Q: The target is a DUF2185 domain-containing protein from Sphingobium terrigena: MSWIFDQAPNVACIADRSIMDGRPVLTVAHYEDDHSWAFLDGSLFDPADALVVAMSEVVDRHPDLAEVADLPSGWSATRIAKGQPWLRLKDE

The starting antibody Fv, numbered sequentially along each chain, is: VH: EVQLVESGGGLIQPGGSLRLSCAASGLTLSNRLTHWVRQAPGKGLEWVSVLSQDGVAYYADSVKGRFTISRNNSKNTLYLQMNSLRAEDTAIYYCARDFHIALGSWGQGTLVTVSS VL: DIQMTQSPSSVSASVGDRVTITCRASQGIYNFLAWYQQKPGKAPQLLIYAADTLQSGVPPRFSGSGSGTDFTLTITSLQPEDFASYYCQQVYRIVPPTFGGGTKVEIK

Predicted structure:
Amino acid sequence: MSWIFDQAPNVACIADRSIMDGRPVLTVAHYEDDHSWAFLDGSLFDPADALVVAMSEVVDRHPDLAEVADLPSGWSATRIAKGQPWLRLKDE
Amino acid sequence: EVQLVESGGGLIQPGGSLRLSCAASGLTLSNRLTHWVRQAPGKGLEWVSVLSQDGVAYYADSVKGRFTISRNNSKNTLYLQMNSLRAEDTAIYYCARDFHIALGSWGQGTLVTVSS
Amino acid sequence: DIQMTQSPSSVSASVGDRVTITCRASQGIYNFLAWYQQKPGKAPQLLIYAADTLQSGVPPRFSGSGSGTDFTLTITSLQPEDFASYYCQQVYRIVPPTFGGGTKVEIK
Repeated sequence: MSWIFDQAPNVACIADRSIMDGRPVLTVAHYEDDHSWAFLDGSLFDPADALVVAMSEVVDRHPDLAEVADLPSGWSATRIAKGQPWLRLKDE
Repeated sequence: EVQLVESGGGLIQPGGSLRLSCAASGLTLSNRLTHWVRQAPGKGLEWVSVLSQDGVAYYADSVKGRFTISRNNSKNTLYLQMNSLRAEDTAIYYCARDFHIALGSWGQGTLVTVSS
Repeated sequence: DIQMTQSPSSVSASVGDRVTITCRASQGIYNFLAWYQQKPGKAPQLLIYAADTLQSGVPPRFSGSGSGTDFTLTITSLQPEDFASYYCQQVYRIVPPTFGGGTKVEIK
């Protein structure tokens, strides 16, 4: 119901195909220069397996992303598995 | 401000090799998708290759097996190794990087001419 | 691969004219389309992203519209600096991110 991300629901983001198919999000990036987001399955980022989708397409499928909606731009968050703590790191 | 500067272009005979460089400032290349795009004289834009943040690479069919994209993170520089060059590879080669999920920054290009 | 069909291939126009360029995708790409401007002898520059959002510094006489498969770039009052080539690009499929064939806008 409430939207808490800095980007509007219809704004583009990058998502792994597997996440759109139901696999948990294990890596999140919030880029500093354009404030765009990437939602990834924790494997090496493979652009052939990635999609460009609206923010709402990812967040509606993965409501636990609310846990990282406050991730500052220029930061990434990773976790080992769904339900485990996020480790936040500032990008270089 | 973001700057991308290509170098390494020149005149080469068919079958030869060249390595193009794209030096970046104002961002870290390993944080975003980066691309090579080329433009033959008088023609349109043709995507050539992409390198992901994690070093996963893809190529257009026309160059696959002959070209290799890579990055040196300590120098913040993208490369395109071009082997077995053909006349149809003659083009201006641009590097470009992702911004707003588009090619938001472009270099000025470096000319590669392949002729006997 | 997603094919991008751009038309017209060229247009002759005068300063002050309205110019419309179209781009059609071979499948739905939502609004994940970019437009680029390339002046003679220069590198391309991002003009519009997300089909309708102007890049910083782009004059308001430029506008983009469309979603799905049919997209339009419009220049409402052509200026001398707008004589250039224009390219669309789909950015929905990252590999390959396909360009249209281009439209050259020339002085009549």

A: All structures and outcomes here are predictions from a model, with no experimental test behind them.

Q: What happens with VH V56->I, VH F99->L and VL R93->W?

A: VH V56 in CDR-H2 rests on target D46 and P47, VH F99 in CDR-H3 lies against target D33 and D34, and VL R93 in CDR-L3 has no lasting contact. Predicted binding is far weaker than for the starting design. The variant cannot be placed reliably on the target, so contacts do not reveal which change is responsible.

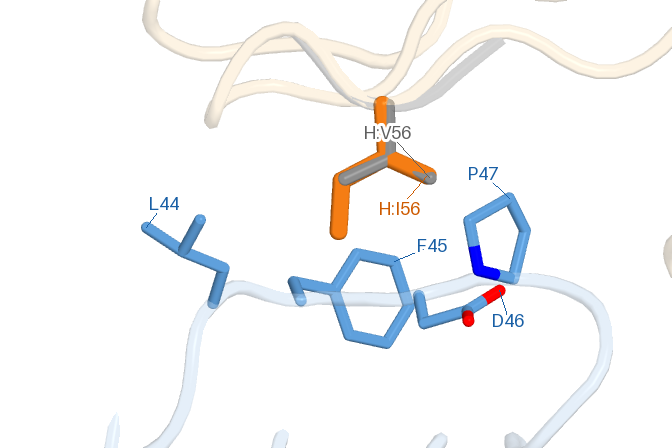
VH V56->I is overlaid on the earlier design's pose near target L44, F45, D46 and P47, with the old side chain gray, the new one orange and target residues blue. In every panel, a dashed line is a polar contact in that particular model; the discussion ignores those that don't recur across predictions.

Q: How about VL F32->E with VL Y92->R?

A: VL F32 in CDR-L1 covers target A12, V52 and V53, while VL Y92 in CDR-L3 just grazes target V52. Computed binding goes down sharply, and no dependable pose emerges. A charged glutamate probably suits that nonpolar patch poorly, though the arginine may contribute.

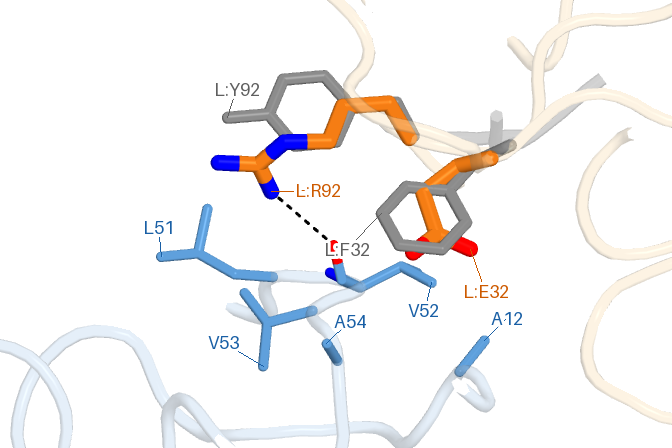
VL F32->E and VL Y92->R are shown with target A12, V52 and V53.

Q: And VL V95->M alone?

A: This CDR-L3 valine sits against target P47 and A48. The variant underperforms badly in silico, with no trustworthy placement. The spot may need a compact, branched side chain and lack room for the longer methionine.

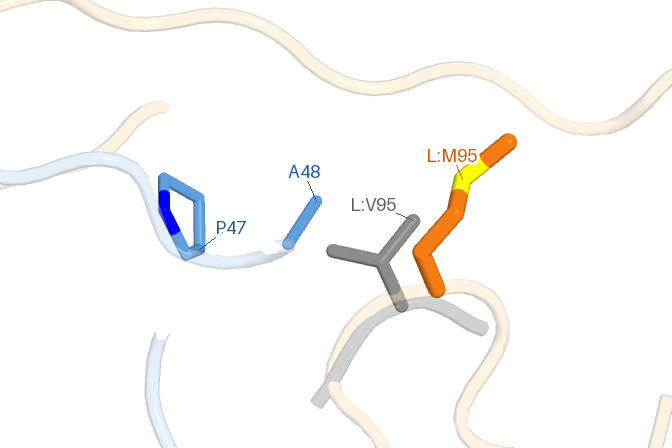
VL V95->M is overlaid on the earlier design's pose beside target P47 and A48.

Q: What does VH I101->L do?

A: The CDR-H3 isoleucine nestles against target A12, C13, I14 and V52. Predicted binding is weaker, so the starting design remains the running best. Leucine keeps target I14 and V52 but loses A12 and C13. Since the two side chains are equal in size, the position of the branch probably matters for fitting this patch.

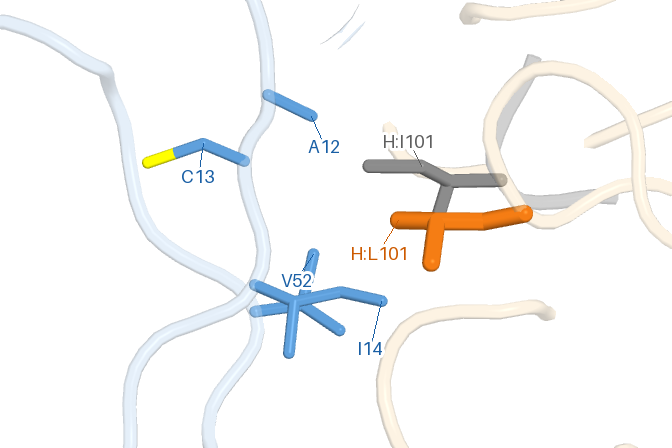
VH I101->L is shown with target A12, C13, I14 and V52.

Q: What about VH Q53->P with VH D54->S?

A: In CDR-H2, VH Q53 hydrogen-bonds to target Y31 and touches target F45, while VH D54 touches target L44 and hydrogen-bonds to the backbone of target F45. Computed binding goes up, making this the running best. Serine keeps the aspartate's contacts, and proline stays on target F45 but gives up the bond to target Y31. VH V56 also reaches target F45, though some contacts elsewhere lapse. Proline may stiffen the loop in a useful shape, but this variant cannot separate the changes.

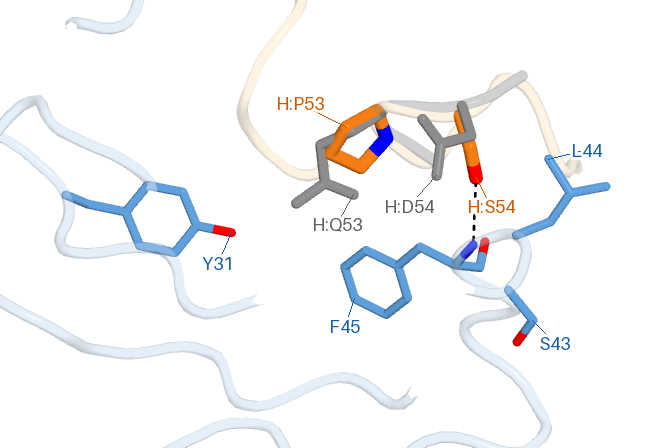
VH Q53->P and VH D54->S are shown with target Y31, L44 and F45.

Q: How do VH N31->T, VH Y58->S and VH H100->R fare?

A: VH N31 in CDR-H1 skims target Y31 and D91. VH Y58 in CDR-H2 hydrogen-bonds to target D46 and lies along target D46, P47 and A48. VH H100 in CDR-H3 holds target D34 through packing and backbone hydrogen bonds. The variant outperforms the running best in silico, and all three changes carry forward.

VH T31 and VH S58 touch the target only lightly, VH R100 keeps the hold on target D34, and VH L33 and VH V50 gain contact with target P47. Arginine's positive charge plausibly suits the acidic surroundings, but no single change can take the credit.

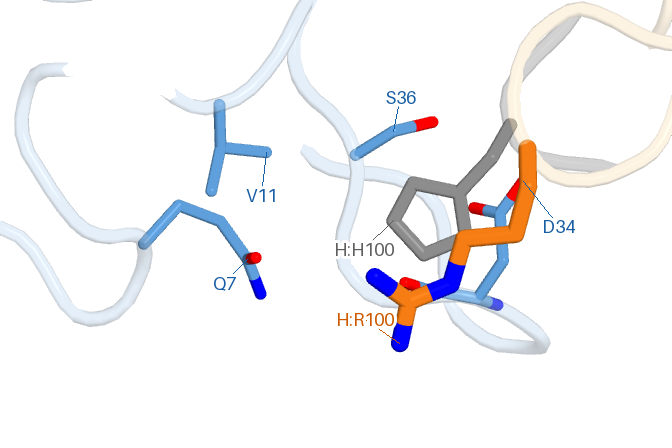
VH H100->R is shown with target Q7, V11, D34 and S36.

Q: What if VH S54->D restores the aspartate?

A: The serine touches target L44 and hydrogen-bonds to the backbone of target F45. Predicted binding is about the same, and serine stays. Aspartate preserves those interactions, which suggests that the earlier gain owed more to VH P53.

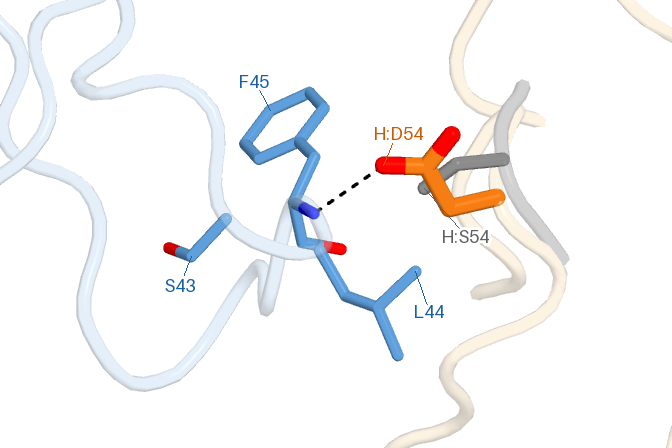
VH S54->D is shown with target S43, L44 and F45.

Q: And VH S54->W with VH V56->N?

A: VH S54 sits by target L44 and F45, and VH V56 now spans target L44 through P47. The pair is predicted to destabilize the complex greatly. Without a credible pose the cause is uncertain: tryptophan may be too bulky, or polar asparagine may fit this largely nonpolar stretch poorly.

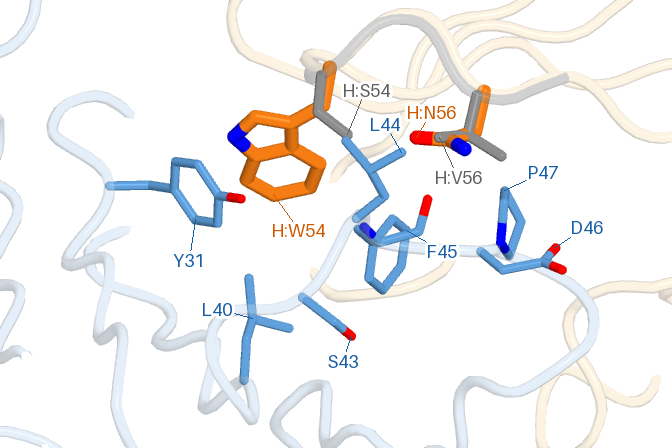
VH S54->W and VH V56->N are shown with target residues including L44, F45, D46 and P47.

Q: What comes of VH L33->F with VH R100->H?

A: VH L33 in CDR-H1 leans on target F45 and P47, and VH R100 grips target D34. Computed binding goes down. Phenylalanine additionally reaches target I14, but VH S52 and VH P53 no longer press against target F45, and histidine lacks the bond to the backbone of target D34. The ring may crowd its neighbors, and losing the positive charge may also cost something.

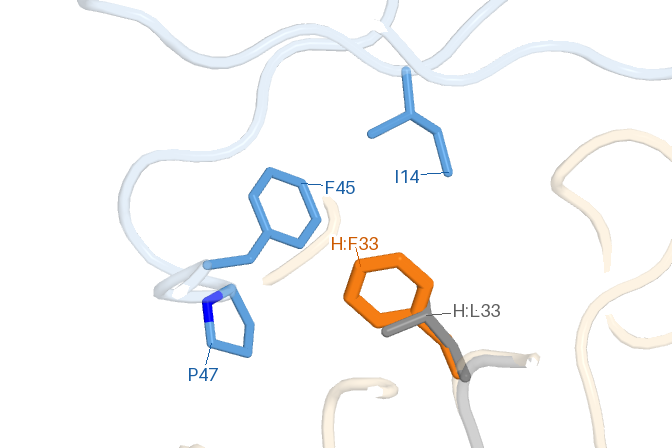
VH L33->F is shown with target I14, F45 and P47.

Q: How about VH V56->K with VL I94->L?

A: VH V56 lies along target L44 through P47, and VL I94 in CDR-L3 touches target I14, P47 and V52. The variant roughly ties the running best in silico and is not kept. Lysine retains target L44, F45 and D46, while leucine retains only target V52. Both positions seem to have some latitude, perhaps in part because lysine's long carbon chain can stand in for valine.

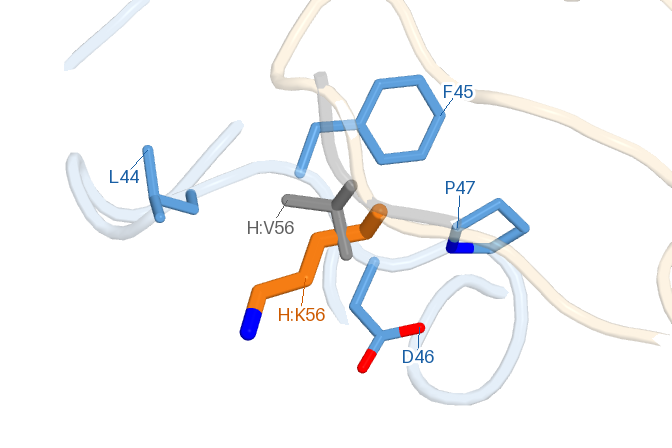
VH V56->K is shown with target L44, F45, D46 and P47.

Q: What about VH L33->F, VH S58->A and VH F99->N?

A: VH L33 contacts target F45 and P47, VH S58 brushes target D46 and A48, and VH F99 rests on target D33 and D34. Predicted binding is much weaker, and the model finds no convincing arrangement. Changes at VH positions 33 and 99 also appear in earlier weaker variants, making them suspects, but neither is isolated.

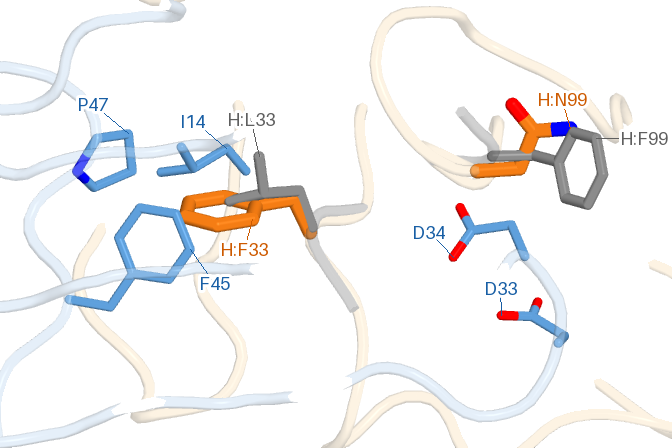
VH L33->F and VH F99->N are overlaid on the earlier design's pose near target I14, D33, D34, F45 and P47.

Q: What do VH R100->K and VL V95->E do?

A: VH R100 engages target D34, and VL V95 sits on target P47 and A48. Computed binding drops steeply. Lysine keeps the contacts with target D34, but glutamate finds no stable partner and the pose shifts. A charge at the valine's nonpolar site is the likelier cause, consistent with the sensitivity seen with methionine there.

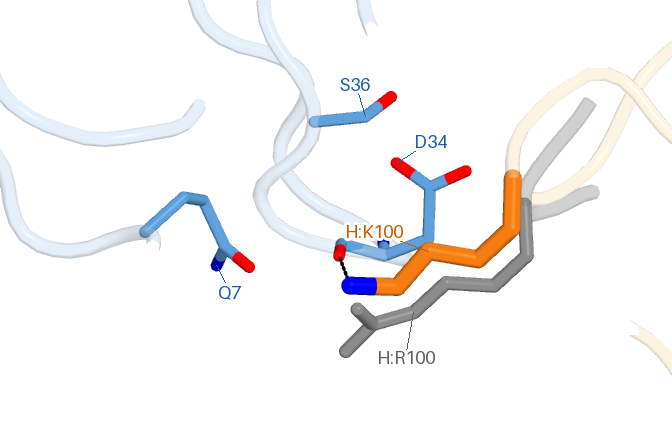
VH R100->K is shown with target Q7, D34 and S36.

Q: And VH T31->V with VH R32->H?

A: In CDR-H1, VH T31 lightly touches target Y31 and E92, while VH R32 lies against target Y31 and forms salt bridges with target D33 and D34. This variant underperforms by a wide margin in silico. Valine still grazes target Y31, and histidine touches and hydrogen-bonds to target D33, but the salt bridges vanish. The shorter, mostly neutral histidine probably cannot replace arginine against these aspartates.

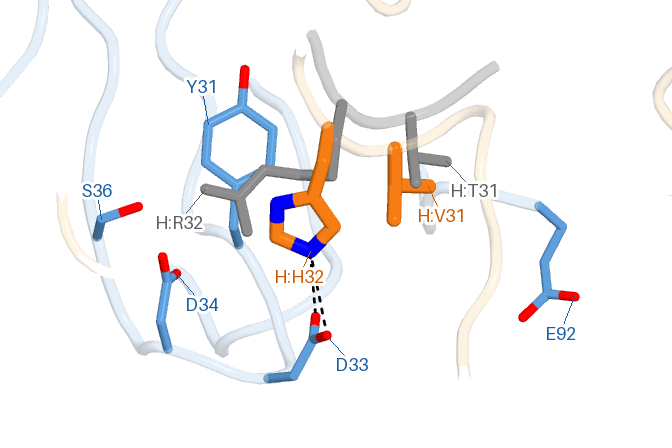
VH T31->V and VH R32->H are shown with target Y31, D33, D34 and E92.

Q: What happens with VL P97->T?

A: This CDR-L3 proline makes no consistent contact with the target. The change is predicted to stabilize the complex and joins the running best. Threonine makes no consistent contact either. VL R93 is no longer close to the like-charged target R17, but some favorable contacts disappear too, so the contacts do not clearly explain the gain.

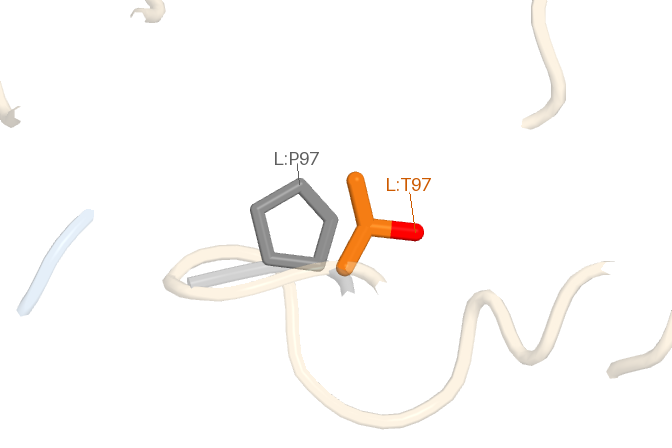
VL P97->T is shown, with no target residue near enough to draw.

Q: How do VH F99->R and VL Y92->Q fare?

A: VH F99 now rests on target D34, and VL Y92 skims target V52. Predicted binding is far weaker. Glutamine gains a backbone hydrogen bond with target V52, but the new arginine scarcely reaches target D34, and VH R100 loses its hydrogen bonds to target Q7 and D34. The phenylalanine may help position CDR-H3 in a way that extra positive charge cannot.

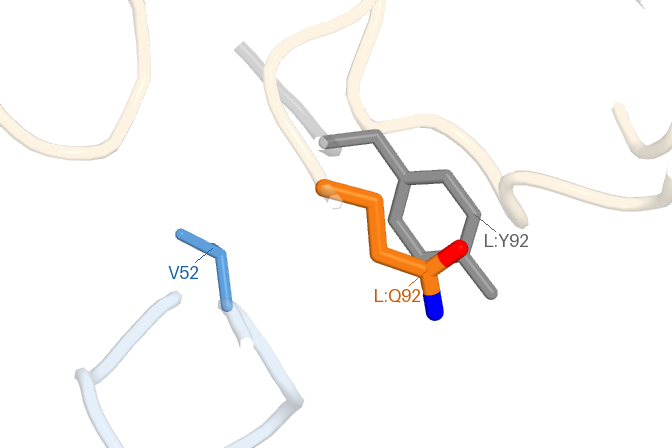
VL Y92->Q is shown with target V52.

Q: What about VH A102->S with VL Y30->S?

A: Neither VH A102 in CDR-H3 nor VL Y30 in CDR-L1 keeps regular contact with the target. Computed binding goes up, and both changes are kept. The serines form no lasting contacts either, so the gain is unexplained and cannot be assigned to either one.

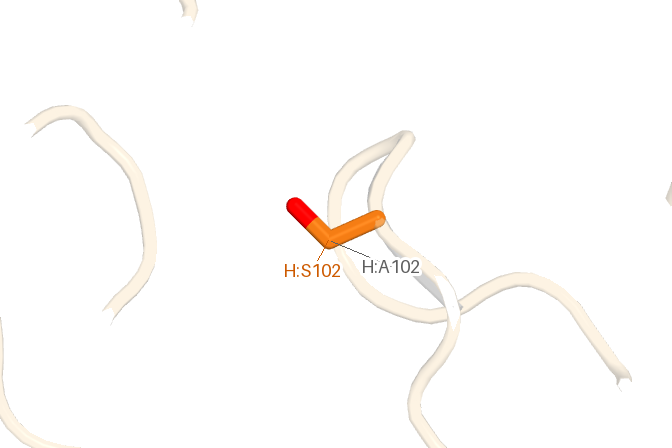
VH A102->S is shown, with no target residue near enough to draw.

Q: Which design is best overall?

A: That last variant, whose predicted binding is far stronger than the starting design's. It carries N31->T, Q53->P, D54->S, Y58->S, H100->R and A102->S in VH, plus Y30->S and P97->T in VL, and its interface is modelled with confidence.

Its sequence is: VH: EVQLVESGGGLIQPGGSLRLSCAASGLTLSTRLTHWVRQAPGKGLEWVSVLSPSGVASYADSVKGRFTISRNNSKNTLYLQMNSLRAEDTAIYYCARDFRISLGSWGQGTLVTVSS VL: DIQMTQSPSSVSASVGDRVTITCRASQGISNFLAWYQQKPGKAPQLLIYAADTLQSGVPPRFSGSGSGTDFTLTITSLQPEDFASYYCQQVYRIVPTTFGGGTKVEIK

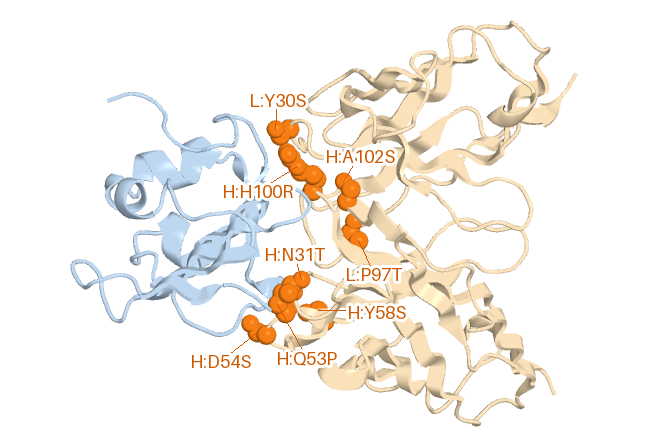
The whole final complex shows the target in pale blue, the binder in pale orange and side chains that differ from the start as orange spheres.

Q: What does this target want from a binder?

A: The predictions favor well-placed positive charge around target D33 and D34, with salt bridges from VH R32 and VH R97, hydrogen bonds from VH R100, and the aromatic VH F99 alongside.

Along target L44 through A48, they favor modestly sized nonpolar side chains at VH L33, VH V50, VH P53 and VL V95, with the small polar VH S52 and VH S54 bonding to the backbone of target F45. Aspartate also serves at VH position 54, and lysine appears tolerated at VH position 56. The patch of target A12, C13, I14, V52 and V53 is matched by the branched VH I101 and the aromatic VL F32. Positions without direct contact, such as VL T97, can also help.

The predictions disfavor methionine at VL position 95 and leucine at VH position 101. With less certainty, because the changes come in combinations, they also argue against acidic residues on the nonpolar patches, bulky rings beside target F45, and replacing VH R32 or VH F99.